# Nanobody design against a Dermacoccaceae helix-turn-helix protein

Target sequence: MKTSKAAAPSESAVARLIGESRLMVLVAAQQPRTTSELADACFMSAPSASRHAAVLREAGLISSTRCGQTVVHAMTQLGALLLCGMNGC

Starting nanobody (VHH), numbered sequentially along the chain: EVQLVESGGGLVQPGGSLRLSCAASGRISDITAMGWFRQAPGKGRELVASIRRADDSTYYPDSVEGRFTISRDNAKRMVYLQMNSLRAEDTAVYYCAALQLFYGLRLEDYWGQGTQVTVSS

All structures and outcomes here are computed predictions, and no binding has been measured.

## 1. Candidate L99V

The sequence containing L99V is predicted to bind more tightly than the starting design. In CDR3, L99 lies against target C42 and F43; the shorter valine keeps F43 and exchanges C42 for M24. Binder F37 and L107 gain contact with target D40 and A41, respectively, while binder T32 trades its hydrogen bond to target E20 for packing. A compact side chain may let the surfaces settle closer. This candidate becomes the baseline.

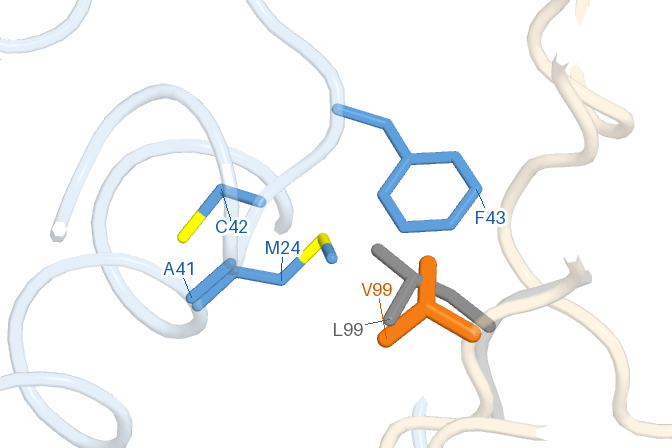
L99V beside target M24, A41, C42 and F43, with the old side chain gray, the new one orange and target residues blue, as in all close-ups. Only one of the repeated predictions is pictured each time, with dashes for its possible hydrogen bonds; a bond that most other predictions lack is treated as absent in the text.

## 2. Candidate S50V+L105H

Due to S50V+L105H, the modelled interaction is severely undermined. In CDR2, valine still touches target F43 but lacks the hydroxyl with which S50 bonds to its backbone. In CDR3, H105 keeps the backbone hydrogen bond to target Q30 but gives up leucine's packing against L83 and N87. Binder Y59 also loses target M44, and binder Y103 its bond to target N87. Either mutation could be responsible, and neither is kept.

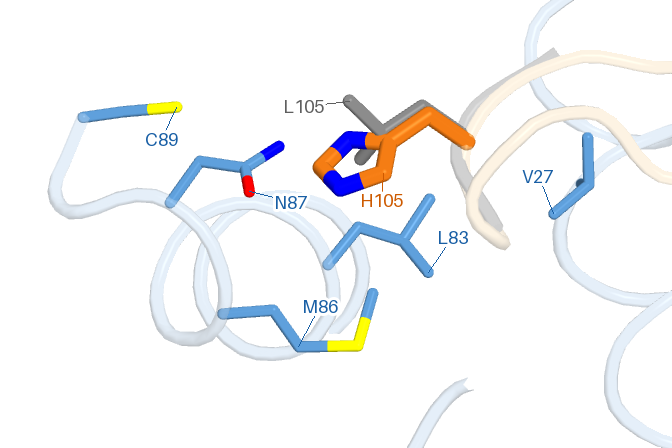
L105H near target V27, L83, M86, N87 and C89.

## 3. Candidate R52L+G104Y

My guess is that R52L+G104Y greatly weakens binding. CDR2 position 52 only grazes the target in both this candidate and the baseline. In CDR3, tyrosine replaces a glycine that skims target L23, V27 and L83, and reaches target E11. Binder R53 gains a salt bridge to target E20, but V99 loses target M24, and Y103 and L105 lose target N87. The added ring may displace CDR3, though its effect is not isolated. The baseline stands.

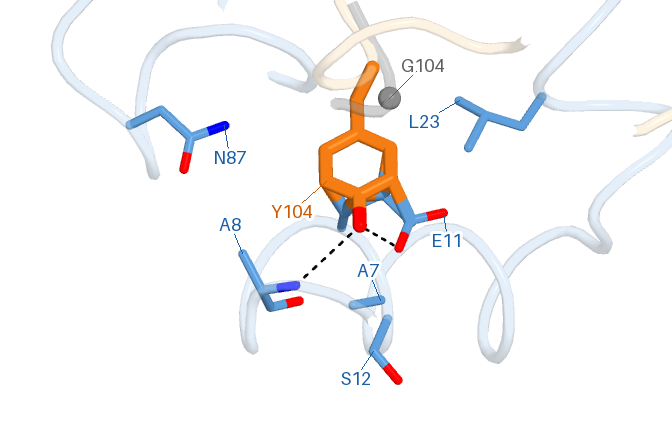
G104Y with target E11, S12, L23 and N87.

## 4. Candidate T32N+Y103R

With T32N+Y103R, the binder is likely better than the baseline. In CDR1, asparagine preserves threonine's packing against target E20 and M24 and adds a hydrogen bond to E20, a natural pairing of amide and carboxylate. In CDR3, R103 only brushes target N87, losing the backbone bond made by Y103, while binder L101 gains target M24. The bond to E20 is a plausible cause, but the mutations are not tested separately. Both enter the baseline.

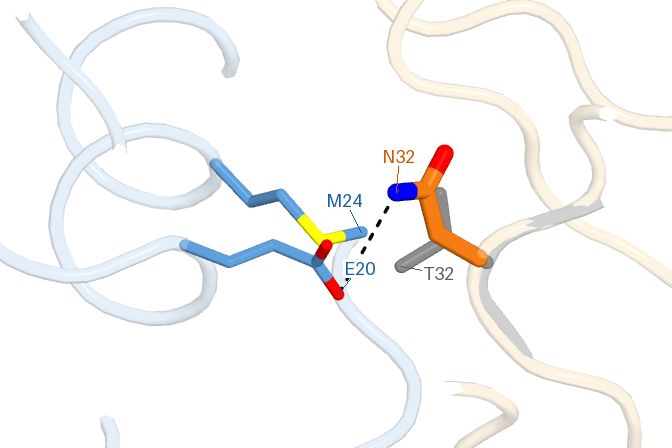
T32N beside target E20 and M24.

## 5. Candidate N32H+Y59V

N32H+Y59V likely disfavors complex formation. H32 reproduces asparagine's contacts with target E20 and M24, hydrogen bond included. In CDR2, Y59 spans target M44 and S45, whereas valine reaches only S45. Binder R52, which bonds to the backbone of target F43 in the current baseline, loses that bond. The visible damage is in CDR2, but histidine cannot be cleared, and both mutations are dropped.

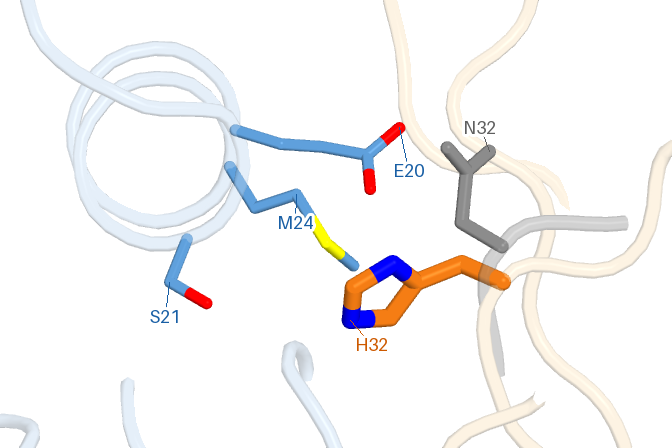
N32H with target E20, S21 and M24.

## 6. Candidate L105V

The sequence containing L105V is predicted to bind about as tightly as the baseline. Valine exchanges leucine's contact with target N87 for L83, C84 and C89, and the backbone hydrogen bond to target Q30 persists. That bond needs no particular side chain, which may explain the tolerance. L105 stays.

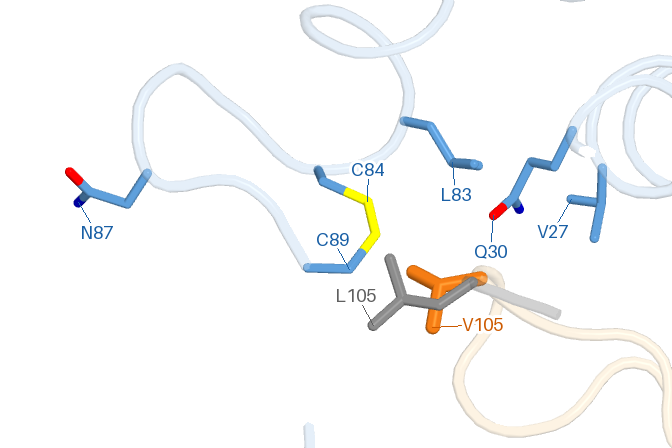
L105V among target Q30, L83, C84, N87 and C89.

## 7. Candidate S50F

Due to S50F, the predicted interaction is badly undermined. Phenylalanine touches target F43 and M44 but cannot supply serine's hydrogen bond to the F43 backbone. Binder L47, Y59 and N32 lose packing against target F43, M44 and E20, respectively. This single mutation suggests that the site needs a small polar residue, as the S50V candidate also hints. Serine is retained.

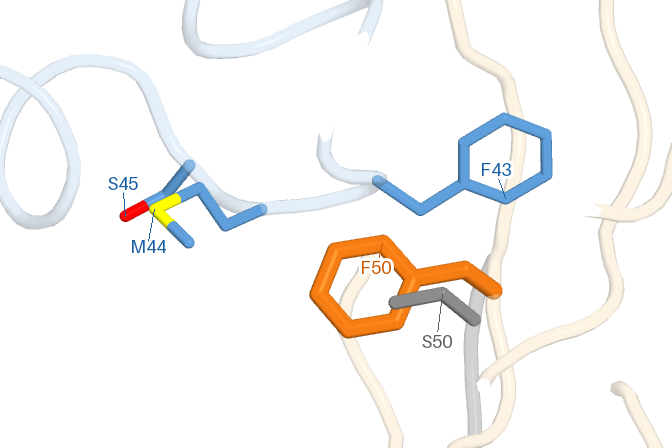
S50F next to target F43, M44 and S45.

## 8. Candidate A97V

My guess is that A97V weakens binding. At the base of CDR3, alanine and valine both contact target F43, and no other contact changes. The contacts therefore do not explain the loss, although the space around the target's ring may be too tight for a branched side chain. A97 stays.

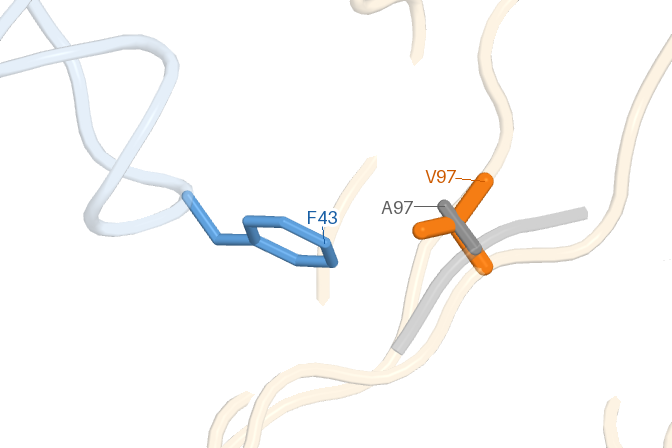
A97V against target F43.

## 9. Candidate D30I+S50M

With D30I+S50M, the binder is likely far poorer than the baseline. The complex cannot be modelled reliably, so the new contacts are unknown. In the baseline, D30 in CDR1 only grazes target P9, whereas S50 bonds to the backbone of target F43. Given the result for S50F, another bulky, nonpolar residue at 50 is the stronger suspect. Neither mutation is kept.

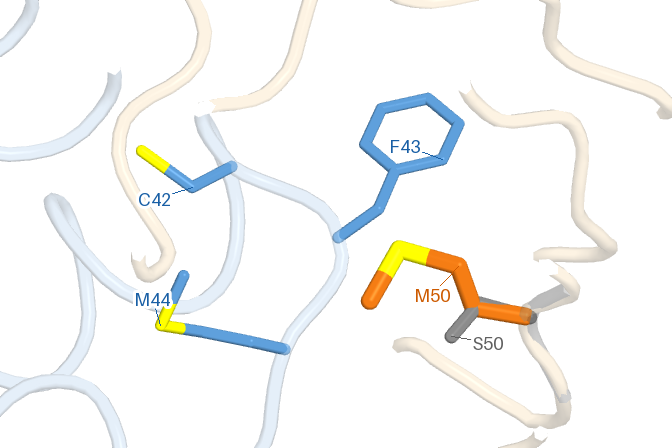
S50M near target C42, F43 and M44, with the variant laid onto the baseline's pose.

## 10. Candidate Y59N+L105I

Y59N+L105I likely leaves complex formation about the same. Asparagine gives up tyrosine's packing against target M44 and S45 and stays only loosely near F43 and S45. I105 behaves like V105, holding the backbone bond to target Q30 and moving from N87 to L83, C84 and C89. Unless the effects cancel, the ring at 59 is dispensable. The baseline is unchanged.

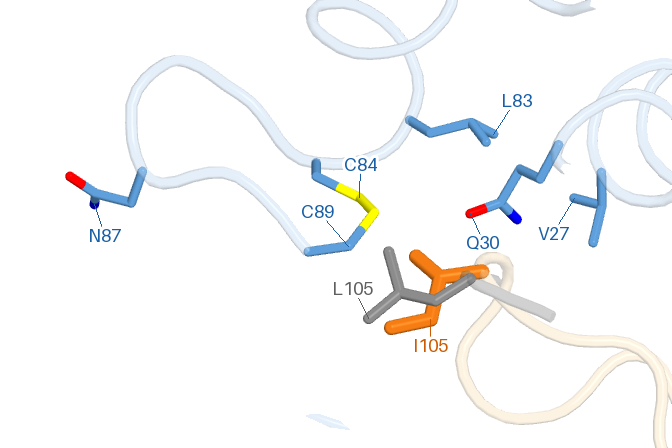
L105I among target Q30, L83, C84, N87 and C89.

## 11. Candidate G104T+E108K

The sequence containing G104T+E108K is predicted to bind more loosely. G104 lies lightly against target V27, L83 and N87, while threonine grazes only N87, and binder L107 loses target V27. CDR3 position 108 makes no lasting target contact with either charge. Replacing glycine may restrict the loop's shape, though the charge reversal could also contribute. Both mutations are discarded.

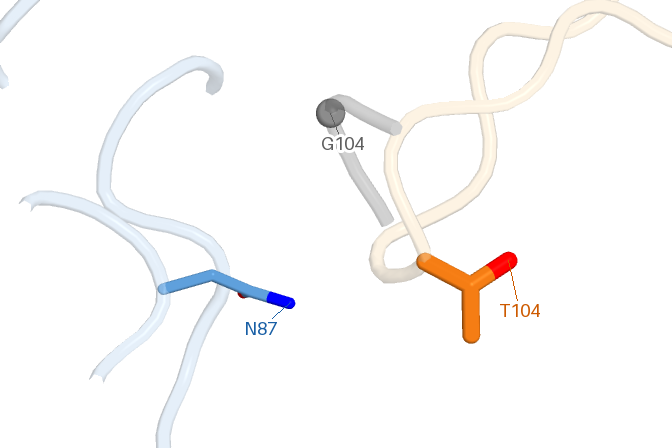
G104T near target N87, with the baseline binder laid onto the new pose.

## 12. Candidate A33P+G104T

Due to A33P+G104T, the computed interaction is heavily undermined. In CDR1, proline keeps alanine's contact with target F43 and adds M24, but neighboring N32 loses its packing against target E20 and M24. Binder R52 loses its bond to the target F43 backbone, and T104 has no stable target contact. The loss exceeds that of the previous G104T candidate, suggesting that proline's rigid backbone adds a cost. Neither mutation is adopted.

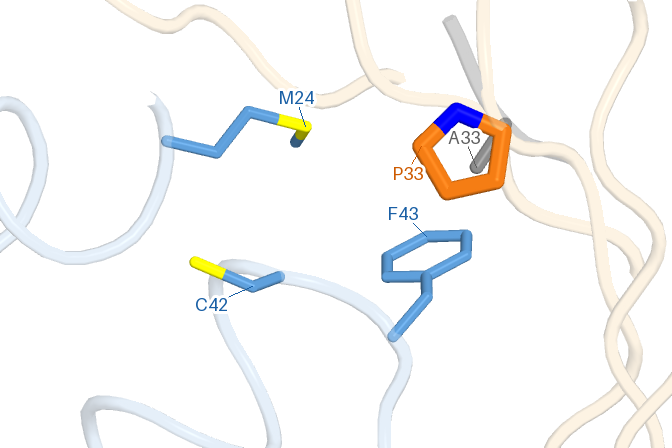
A33P beside target M24, C42 and F43.

## 13. Candidate L105D

My guess is that L105D leaves binding essentially unchanged. Aspartate hydrogen-bonds to target N87, which leucine simply rests against, and also touches target L83. The backbone bond to target Q30 again survives. With even a charged residue accepted, the main chain seems to matter more here than the side chain. The baseline keeps L105.

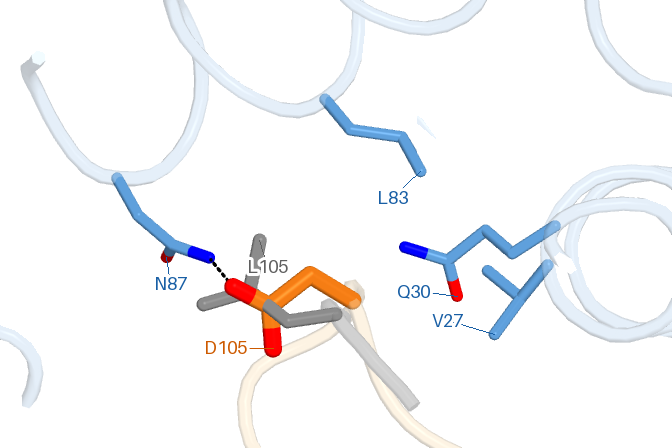
L105D with target V27, Q30, L83 and N87.

## 14. Candidate L101G+L107T

With L101G+L107T, the binder is likely much poorer than the baseline. These CDR3 leucines cover a hydrophobic helical face of the target: L101 meets L23, M24 and V27, and L107 meets M24, V27, A28 and A41. Glycine leaves only faint contact, and threonine retains just V27 and A28. Binder F102 moves onto target E11, E20 and L23, while binder N32 and F37 lose packing against target E20 and D40. Reduced hydrophobic burial is the probable cause, and both leucines stay.

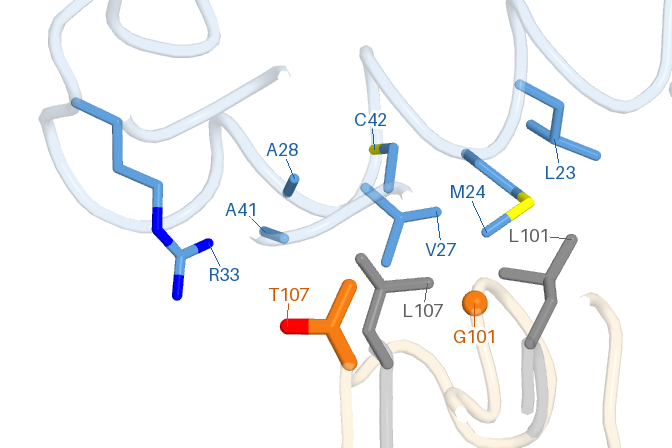
L101G and L107T near target L23, M24, V27, A28 and A41.

## 15. Candidate Y59N+L101Y

Y59N+L101Y likely disfavors complex formation strongly. N59 again only skims the target around F43 to S45. Y101 keeps target L23 and V27 and extends to E11 and M86, but loses M24. Because Y59N is tolerated alongside L105I, suspicion falls on L101Y, whose long, flat ring may fit this patch less well than leucine. The baseline stands.

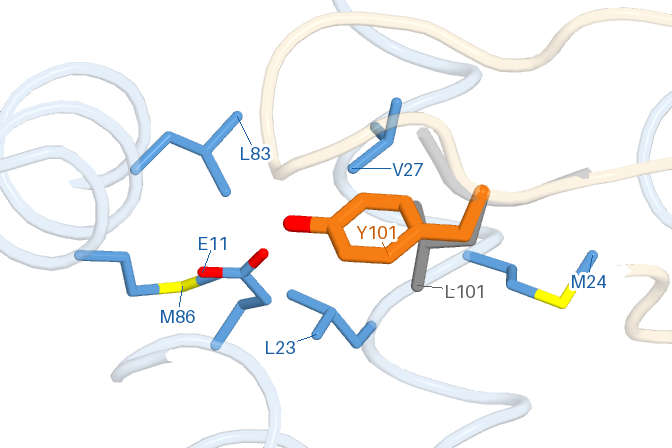
L101Y among target E11, L23, M24, V27 and M86.

## 16. Candidate E108R

The sequence containing E108R is predicted to bind with much the same tightness. Neither glutamate nor arginine engages the target consistently, and the only new contact joins binder L105 to target C89. This indifference to charge points to G104T as the likelier liability in G104T+E108K. E108 stays.

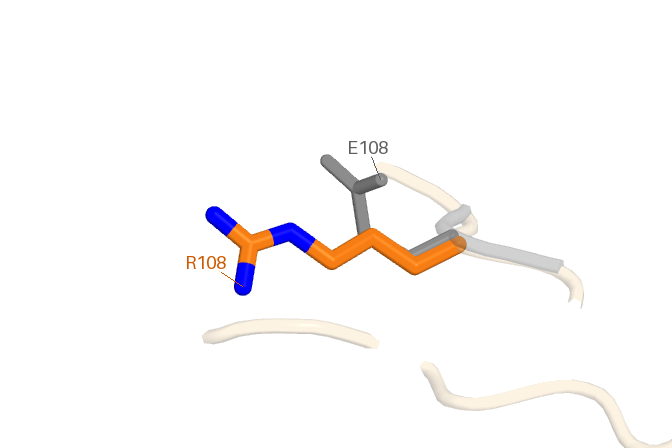
E108R, with no target residue close enough to be drawn.

## 17. Candidate A97V+L101E

Due to A97V+L101E, the modelled interaction is sharply undermined. V97 still contacts target F43, while E101 keeps target L23 and M24 but loses V27. Binder G104 gains a backbone bond to target Q30, and binder F37 loses target D40. The drop is larger than with A97V alone, so a carboxylate on the hydrophobic patch probably adds its own penalty. Neither mutation is carried forward.

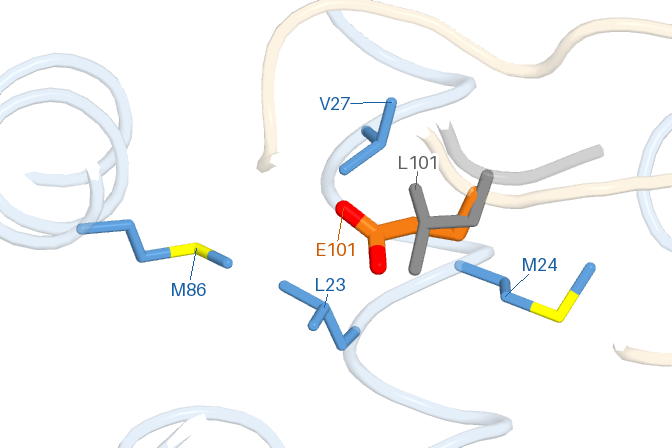
L101E beside target L23, M24, V27 and M86.

## What the predictions favor

The best design is candidate 4, carrying T32N+L99V+Y103R. It is predicted to bind far better than the starting nanobody, and its interface is modelled with confidence.

Final sequence: EVQLVESGGGLVQPGGSLRLSCAASGRISDINAMGWFRQAPGKGRELVASIRRADDSTYYPDSVEGRFTISRDNAKRMVYLQMNSLRAEDTAVYYCAAVQLFRGLRLEDYWGQGTQVTVSS

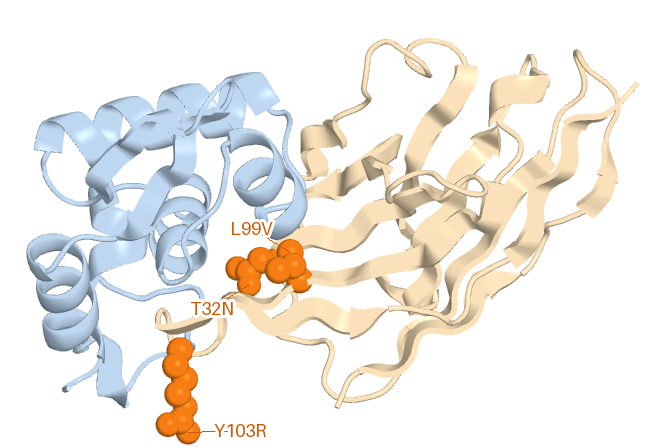
The whole final complex, with the target pale blue, the binder pale orange and the side chains that differ from the start as orange spheres.

The predictions favor a close fit around target F43, a loop residue surrounded by binder A33, S50, A97, V99 and framework F37 and L47. Small side chains do best among those tried: serine at 50 to bond to the target backbone, alanine at 97, valine at 99 and probably alanine at 33. Binder R52 adds hydrogen bonds to the backbone of target C42 and F43.

On the target's helical face at L23, M24, V27 and A28, the models favor leucines at binder 101 and 107, although these are only changed in pairs of mutations. At its edge, target E20 appears to suit a hydrogen-bond donor such as binder N32. Binder 105 bonds to target Q30 through its backbone and accepts varied side chains, and 108 and probably 59 also allow some freedom.

The changes to avoid are bulky or nonpolar residues at binder 50 and added bulk at 97. On less direct evidence, the predictions also argue against proline at 33, replacing G104, and glycine, tyrosine or glutamate at 101.